# Minibinder design review: a periplasmic heavy metal sensor

The target was a periplasmic heavy metal sensor from Flavobacteriaceae.

Target sequence: MKYIFWIAIALCSFQAMGQDPYLQNSTQESEYISEEITKQYRGKMGMPVDQTTRFMNKIEEFVLRKQKIDAMDVPVSEKLDLLQQLSDQETAEMANILTRRQLRKYRRLKKKIQPVQVVVGEVED

Starting binder sequence: MKRKLKLEKAEVEYDPNSEEYVINLYFKSEDGSIEVYIRAKAKTFKELLKKVKKLLDEAGIEMIDGDNEFVPALKRLAQ

Modelled complex:
Amino acid sequence: MKYIFWIAIALCSFQAMGQDPYLQNSTQESEYISEEITKQYRGKMGMPVDQTTRFMNKIEEFVLRKQKIDAMDVPVSEKLDLLQQLSDQETAEMANILTRRQLRKYRRLKKKIQPVQVVVGEVED
Amino acid sequence: MKRKLKLEKAEVEYDPNSEEYVINLYFKSEDGSIEVYIRAKAKTFKELLKKVKKLLDEAGIEMIDGDNEFVPALKRLAQ
Repeated sequence: MKYIFWIAIALCSFQAMGQDPYLQNSTQESEYISEEITKQYRGKMGMPVDQTTRFMNKIEEFVLRKQKIDAMDVPVSEKLDLLQQLSDQETAEMANILTRRQLRKYRRLKKKIQPVQVVVGEVED
Repeated sequence: MKRKLKLEKAEVEYDPNSEEYVINLYFKSEDGSIEVYIRAKAKTFKELLKKVKKLLDEAGIEMIDGDNEFVPALKRLAQ
């Protein structure tokens, strides 16, 4: 009985450690947004299929993180700062996926494809 | 901490059933890297413009002059 109790505790810890909270929050919407964004980059950066997949997964991670910032109850000026920091962090992480030449194209294209966007004011009734 | 944004598009609608004006404003920075969408509703157009002015102030947004007639109206309310 004592050894079974310790085994059960260890298994619960392992299960909790194995989950990525951003992937758990993936939705049809976040996948669609990520695919549409990736399409706008793919042809201009010459990405093969496996690189495109890693790129798209990284995009979706940041789409989900952006959605969390959008939902925060903070002043709009702070939300804009957080979204700009998030955008810079995405660029830093793309350096691990893209070549230096591709990353330069990504930085130029990003201003048009993924501008920092904030909605202000009244939501629909 | 003011951000300079240009008014790119303005849409104003009136819903006769609810008797409310609805305004949608689309702002963009000069380099295009920042986009701000403002939505507000009010029973009078004057109240609507006051809400927009308040939202811009709270967001730390300095509106740069555009060629849209709403910019002069917003400026008059700031007085």

All structures and effects described here were predicted by computation, and none was tested experimentally.

## Met1 to Arg, Asp31 to Tyr, Gly32 to Tyr, Tyr37 to Phe

With these mutations introduced, the binder's predicted affinity fell. Phe37 preserved the backbone hydrogen bonds to target Val118 and Val120, and position 1 stayed off the interface. The binder's loop at 31 and 32 exchanged faint contacts with target Lys111 and Pro115 for one with Gln84, while binder Val36 gained contact with target Leu80. The bulkier loop was a plausible but unisolated cause. The starting design remained the parent sequence.

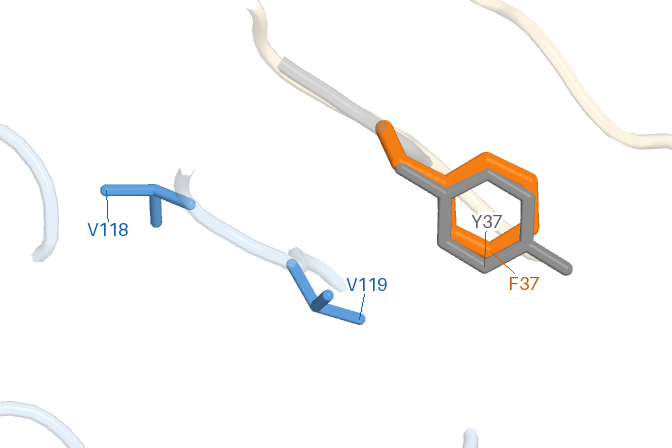
Tyr37 to Phe beside target Val118 and Val119, with the old side chain gray, the new one orange and target residues blue. Each close-up shows one of several predicted models, with close polar atoms joined by dashes; some don't hold up in repeat predictions, and the text doesn't count them.

## Ile38 to Leu

Ile38 to Leu pushed predicted binding upward. Both side chains, on the binder's third strand, rested against target Val120, and neighboring binder Arg39 gained packing with target Glu122. Leucine branches farther from the backbone than isoleucine, which may have let the strand settle better against the target. This candidate became the parent sequence.

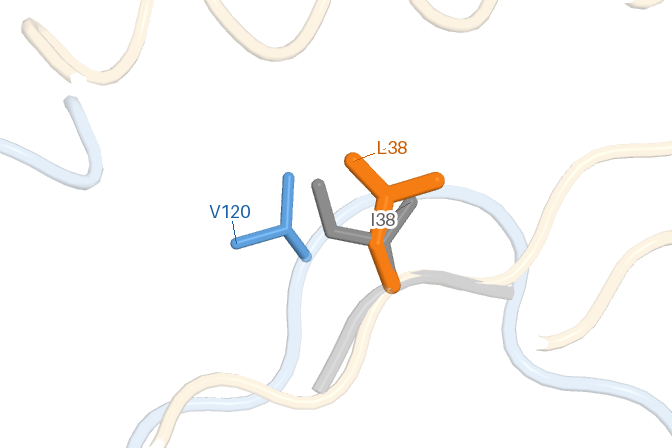
Ile38 to Leu beside target Val120.

## Lys43 to Pro

Carrying Lys43 to Pro, the binder was predicted to attach about as firmly as before. Neither residue in this binder loop had lasting contact with the target, and the loop apparently tolerated proline's restricted backbone. The mutation was not kept.

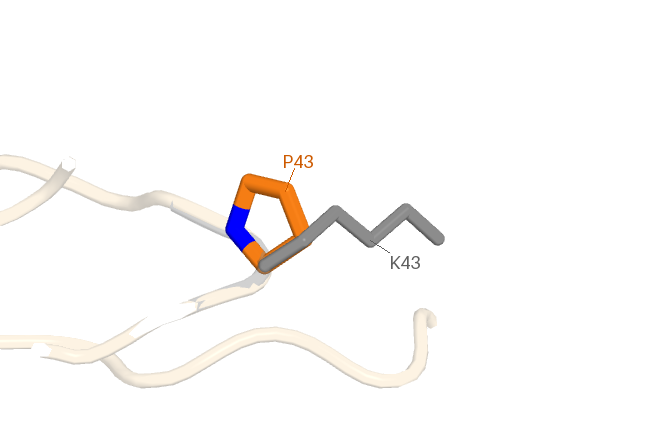
Lys43 to Pro, with the old binder overlaid on the new pose and no target residue near enough to draw.

## Arg3 to Leu, Glu35 to Arg, Tyr37 to Leu, Leu55 to Met

As long as these mutations were included, the binder was expected to underperform the parent sequence by a wide margin. Leu3 could not keep the salt bridge to target Asp81, Arg35 lost the hydrogen bond to target Gln117, and Met55 lost contact with target Gly121. Backbone pairing at 35 and 37 survived, but the binder shifted, separating its Leu38, Arg39 and Lys51 from target Val120, Glu124 and Glu122, respectively. No single mutation could be blamed, and all were dropped.

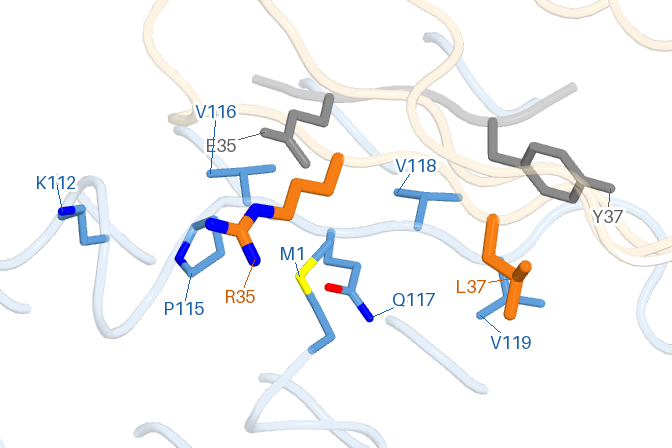
Glu35 to Arg and Tyr37 to Leu, with target residues including Pro115 through Val119.

## Lys41 to Arg

With Lys41 to Arg introduced, computed affinity held steady. This third-strand position lost its backbone hydrogen bond to target Glu122, and binder Arg39 lost its packing there. Meanwhile, binder Arg3 gained a hydrogen bond to target Gln84 and binder Val36 met target Val120, perhaps offsetting the losses. Lys41 was retained.

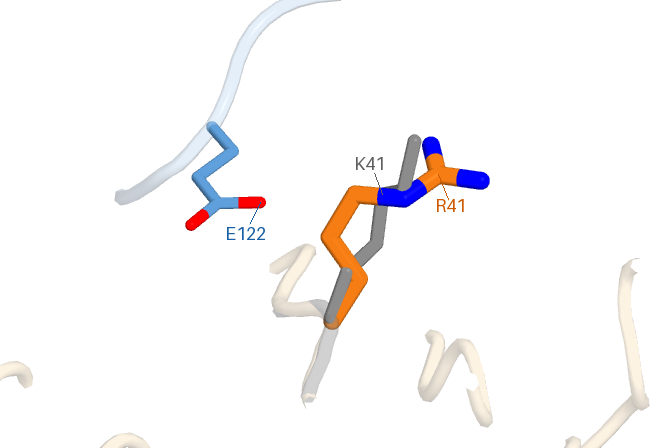
Lys41 to Arg beside target Glu122, with the old binder overlaid on the new pose.

## Arg3 to His, Gly32 to Val, Glu35 to Ile, Arg39 to Tyr

Together, these mutations pushed predicted binding sharply downward. His3 still touched target Leu80 but formed no salt bridge with Asp81, Ile35 lacked the hydrogen bond to target Gln117, and Val32 remained peripheral. Tyr39 lay against target Gly121, giving up arginine's backbone bond to Glu122 and its packing with Glu122 and Glu124. A positive side chain probably suited that acidic stretch better, although this mutation was never tried alone. None was kept.

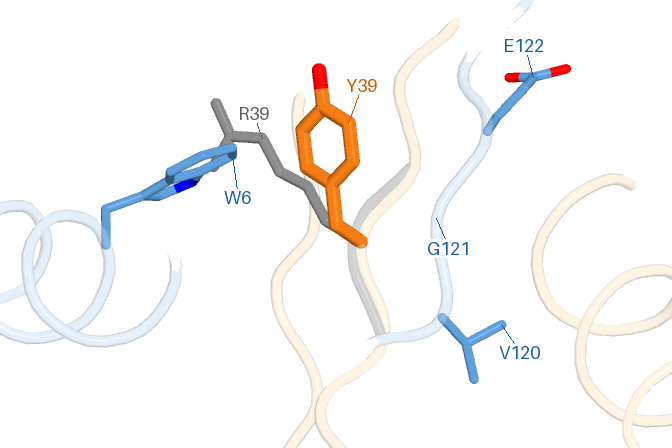
Arg39 to Tyr in overlay, with target Trp6, Val120, Gly121 and Glu122.

## Asp31 to Trp

Carrying Asp31 to Trp, the binder was predicted to attach far less firmly. The aspartate had only grazed target Lys111, and tryptophan found no stable partner, so the contacts did not explain so large a drop. Aspartate may have supported the binder loop's shape or offered a favorable charge near that lysine. It stayed in the parent sequence.

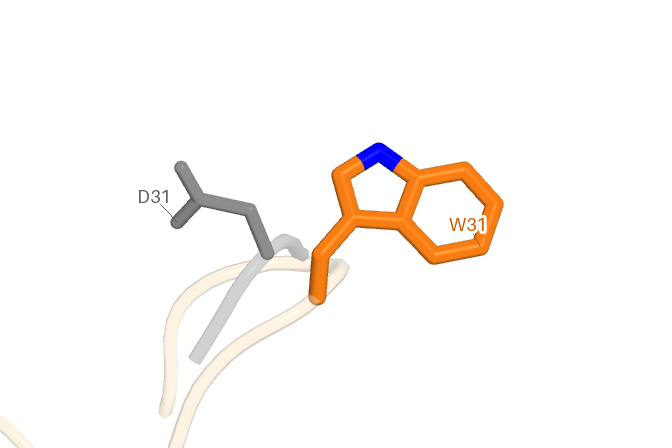
Asp31 to Trp in overlay, with no target residue near enough to draw.

## Val36 to Thr

With Val36 to Thr included, the binder was expected to underperform the parent sequence. Valine, on the third strand, had lightly brushed target Val118 and Val120, whereas threonine sat more closely against Val118. Placing a hydroxyl among these nonpolar side chains may have cost more than the closer contact returned. Val36 was retained.

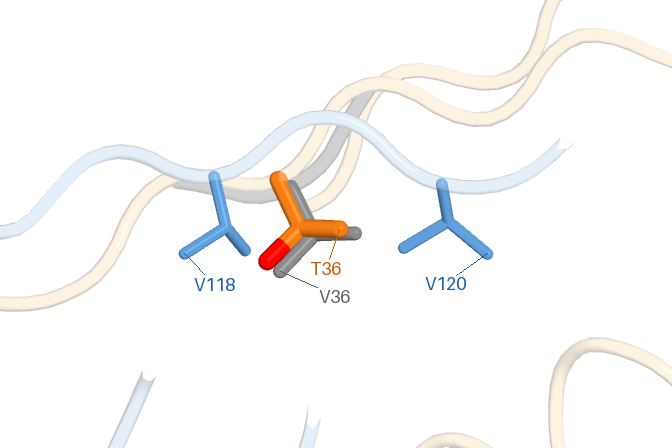
Val36 to Thr in overlay, beside target Val118 and Val120.

## Met1 to Ser, Val22 to Ile, Tyr37 to Phe, Glu58 to Asp

With these mutations introduced, predicted affinity rose. Binder positions 1 and 22 made no lasting target contact, and Asp58, on the helix, skimmed target Ser77 as glutamate had. Phe37 kept its backbone bonds to target Val118 and Val120 but lost packing with Val119. The contacts offered no explanation for the gain, and Phe37 had also appeared in a less favorable candidate, so no mutation could be credited individually. All four entered the parent sequence.

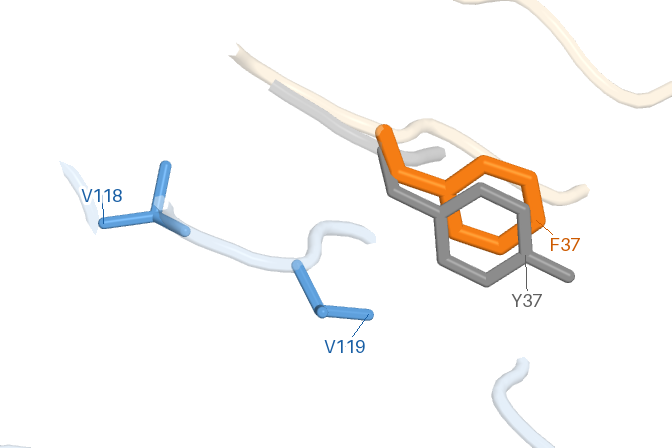
Tyr37 to Phe beside target Val118 and Val119.

## Lys4 to Pro

Basically, Lys4 to Pro left predicted binding where it was. This first-strand position did not engage the target with either residue. Proline often disrupts strands, but here it seemed tolerated, and binder Val36 gained contact with target Val120. The mutation was not carried forward.

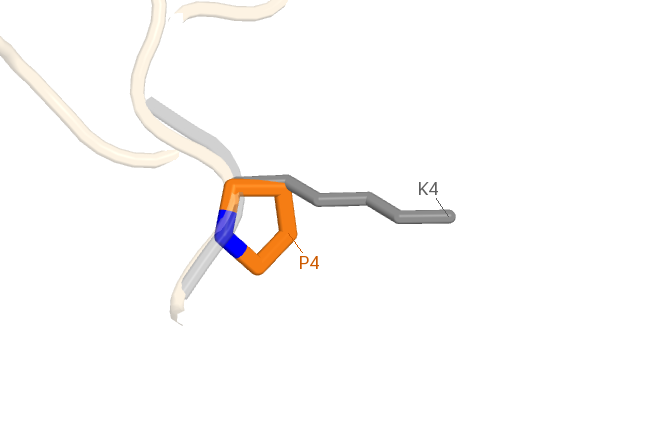
Lys4 to Pro, with no target residue within drawing range.

## Lys9 to Val, Val12 to Phe, Glu35 to Tyr, Phe37 to Tyr

Carrying these mutations, the binder was predicted to attach less firmly. Tyr35 maintained backbone pairing but lost the hydrogen bond to target Gln117, and binder Lys41 lost its bond to target Glu122, although Tyr37 recovered contact with target Val119. Positions 9 and 12 on the first strand stayed off the interface, so any effect of theirs probably came through the binder's fold. The parent sequence was unchanged.

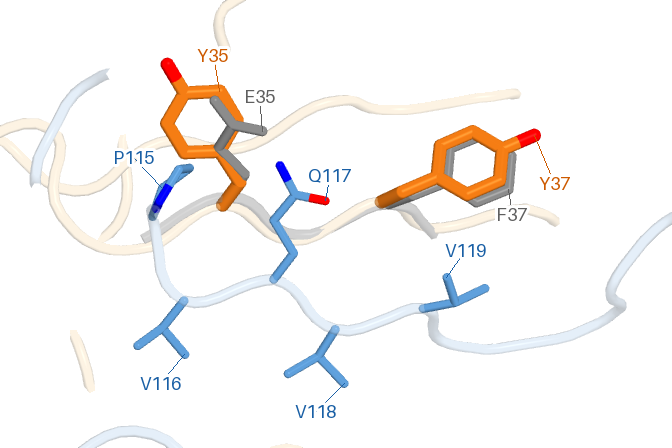
Glu35 to Tyr and Phe37 to Tyr along target Pro115 through Val119.

## Glu35 to Ile, Val36 to Ala, Phe37 to Trp, Lys51 to Arg

As long as these mutations were included, the binder was expected to track the parent sequence closely. Ile35 and Trp37 preserved backbone pairing, and Arg51 kept the helix's salt bridge to target Glu122. Ala36 barely reached target Val118, binder Leu55 parted from target Val120, and the hydrogen bonds from binder positions 35 and 41 to target Gln117 and Glu122 disappeared. Those contacts therefore looked dispensable, at least in this combination. The mutations were not adopted.

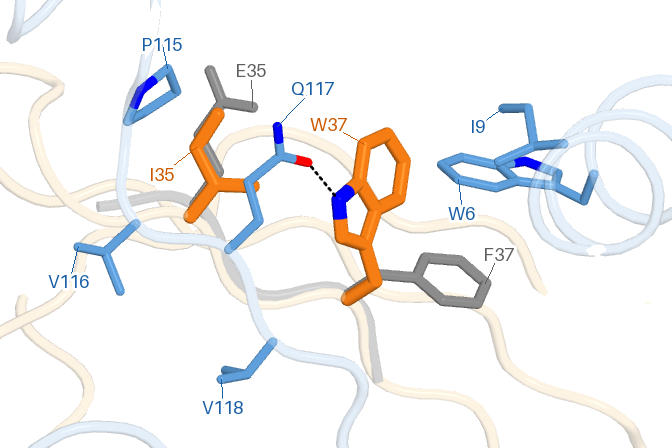
Glu35 to Ile and Phe37 to Trp in overlay, with target Trp6, Ile9 and Pro115 through Val118.

## Leu49 to Val

With Leu49 to Val introduced, modelled affinity held steady. Neither side chain at this helix position engaged the target. A new contact between binder Tyr26 and target Tyr3 brought no evident benefit, and Leu49 was retained.

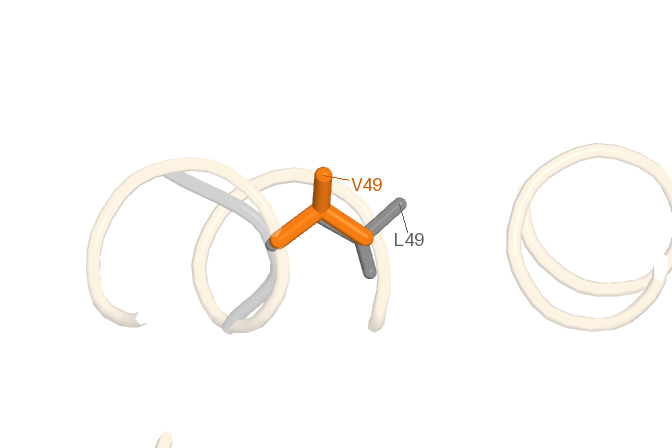
Leu49 to Val in overlay, with no target residue close enough to show.

## Arg3 to Lys, Ser33 to Arg, Leu38 to Ile, Lys51 to Arg

These mutations pushed predicted binding steeply downward. In the binder loop, Arg33 kept its backbone bond to target Val116 but left Lys111 for a salt bridge with Asp88 and a hydrogen bond to the Gln84 backbone. Binder Lys3 and Ile34 also reached target Gln84, and binder Val36 met target Leu80. However, Arg51 lost the salt bridge to target Glu122 this time, and Ile38, though still against target Val120, undid an earlier improvement. These changes may have outweighed the added contacts. The candidate was set aside.

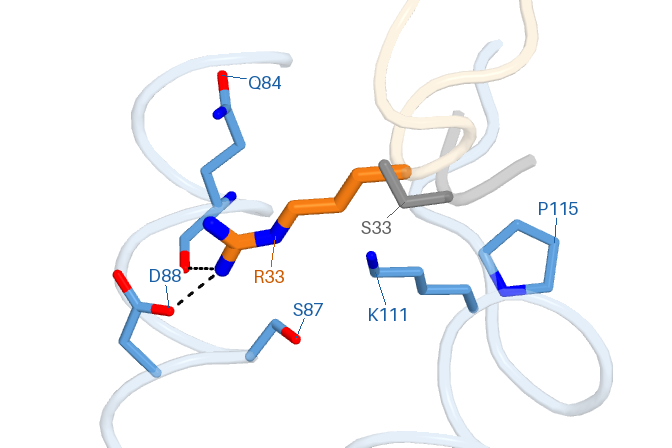
Ser33 to Arg with target Gln84, Ser87, Asp88, Lys111 and Pro115.

## Asn17 to Asp

Carrying Asn17 to Asp, the binder was predicted to attach with much the same firmness. This loop position had no persistent target contact before or after, so the added negative charge presumably had little to act on. Asn17 stayed.

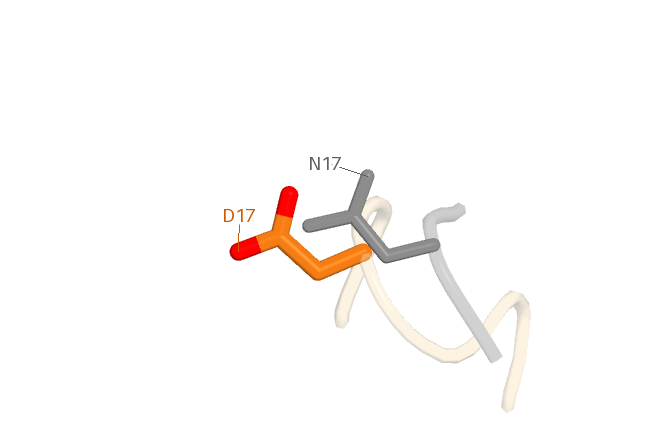
Asn17 to Asp, with no target residue near enough to draw.

## Arg3 to Gln

With Arg3 to Gln included, the binder was expected to roughly match the parent sequence. Glutamine, on the first strand, stayed against target Leu80 and replaced the Asp81 salt bridge with a hydrogen bond to target Gln84. A positive charge thus seemed unnecessary here when another polar contact was available. Arg3 was retained.

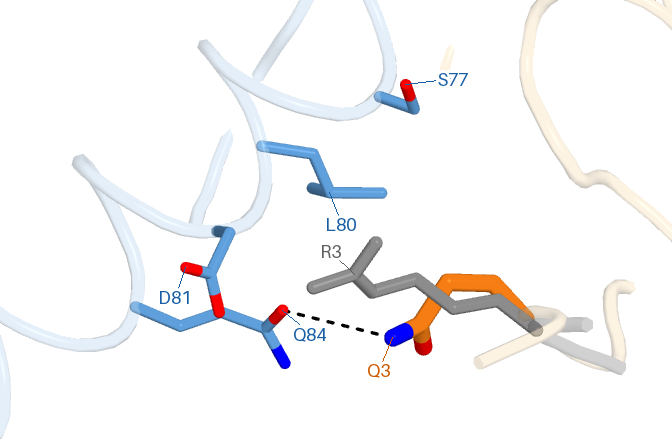
Arg3 to Gln with target Ser77, Leu80, Asp81 and Gln84.

## Asp31 to Ala, Glu35 to Asp, Phe37 to Leu, Ala59 to Phe

With these mutations introduced, predicted affinity fell sharply. Asp35 reproduced glutamate's contacts, while binder Leu37, Phe59 and Ile34 added packing with target Val119, Val120 and Leu80, respectively. Ala31 lost the faint contact with target Lys111, and binder Lys41 lost its bond to target Glu122. Given the earlier tryptophan result, removing Asp31 was a reasonable suspect, though the bulk of Phe59 on the helix could also have mattered. None was kept.

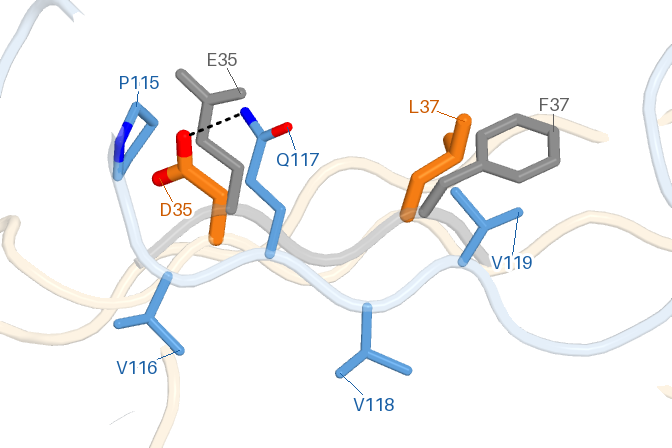
Glu35 to Asp and Phe37 to Leu along target Pro115 through Val119.

## Phe37 to Arg, Leu38 to Ile, Lys41 to Glu, Ala59 to Ser

Together, these mutations pushed predicted binding downward. Arg37 kept its backbone pairing and touched target Val119, and Ser59 stayed against target Val76. Ile38, however, only grazed target Val120, and Glu41, while retaining its backbone bond, put a negative charge beside target Glu122. Looser packing and repulsion plausibly outweighed new contacts from binder Val36 and Arg39 to target Leu80 and Glu122. The parent sequence stood.

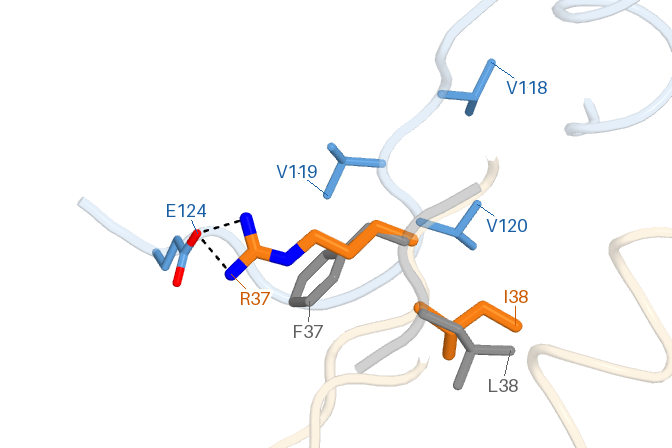
Phe37 to Arg and Leu38 to Ile with target Val118, Val119, Val120 and Glu124.

## The final design

The best design combined Ile38 to Leu with Met1 to Ser, Val22 to Ile, Tyr37 to Phe and Glu58 to Asp. Its predicted binding was far better than the starting design's, and its interface was modelled with confidence.

Final binder sequence: SKRKLKLEKAEVEYDPNSEEYIINLYFKSEDGSIEVFLRAKAKTFKELLKKVKKLLDDAGIEMIDGDNEFVPALKRLAQ

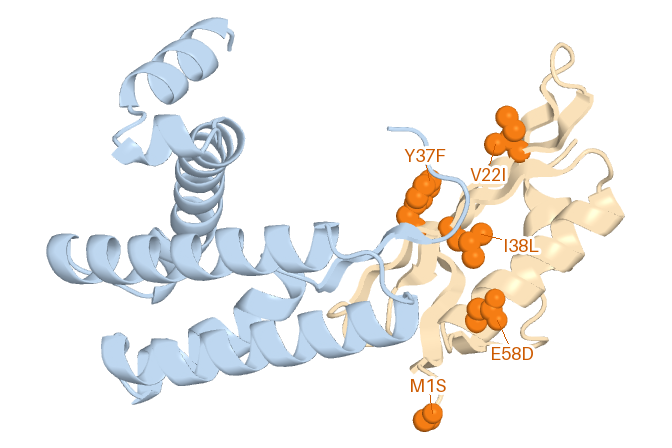
The final complex, with the target pale blue, the binder pale orange and side chains that differ from the start as orange spheres.

## What the predictions favored

The predictions favored a binder whose positions 33, 35, 37 and 39 paired through their backbones with target Val116, Val118, Val120 and Glu122. Along that stretch, leucine was preferred to isoleucine at 38, against target Val120, and nonpolar valine to threonine at 36. Glu35 and Phe37 served well, although isoleucine and tryptophan were tolerated there in one combination. On the binder's helix, Leu55 and small Ala59 covered target Val120 and Val76. At position 3, either arginine or glutamine could lie against target Leu80 and reach a polar partner.

The models also favored positive side chains at binder positions 39, 41 and 51, near target Glu122. Both candidates that lost the salt bridge from 51 fared much worse, though each carried several mutations. In the loop, the safest choice was to keep Asp31 and the small Gly32 and Ser33: every candidate that replaced Asp31 was predicted to bind less well, despite its slight contact with the target.

The predictions argued against bulky loop substitutions, a hydroxyl at 36 and, more tentatively, an acid at 41 or tyrosine at 39. Extra contacts alone were no reliable sign of better predicted binding.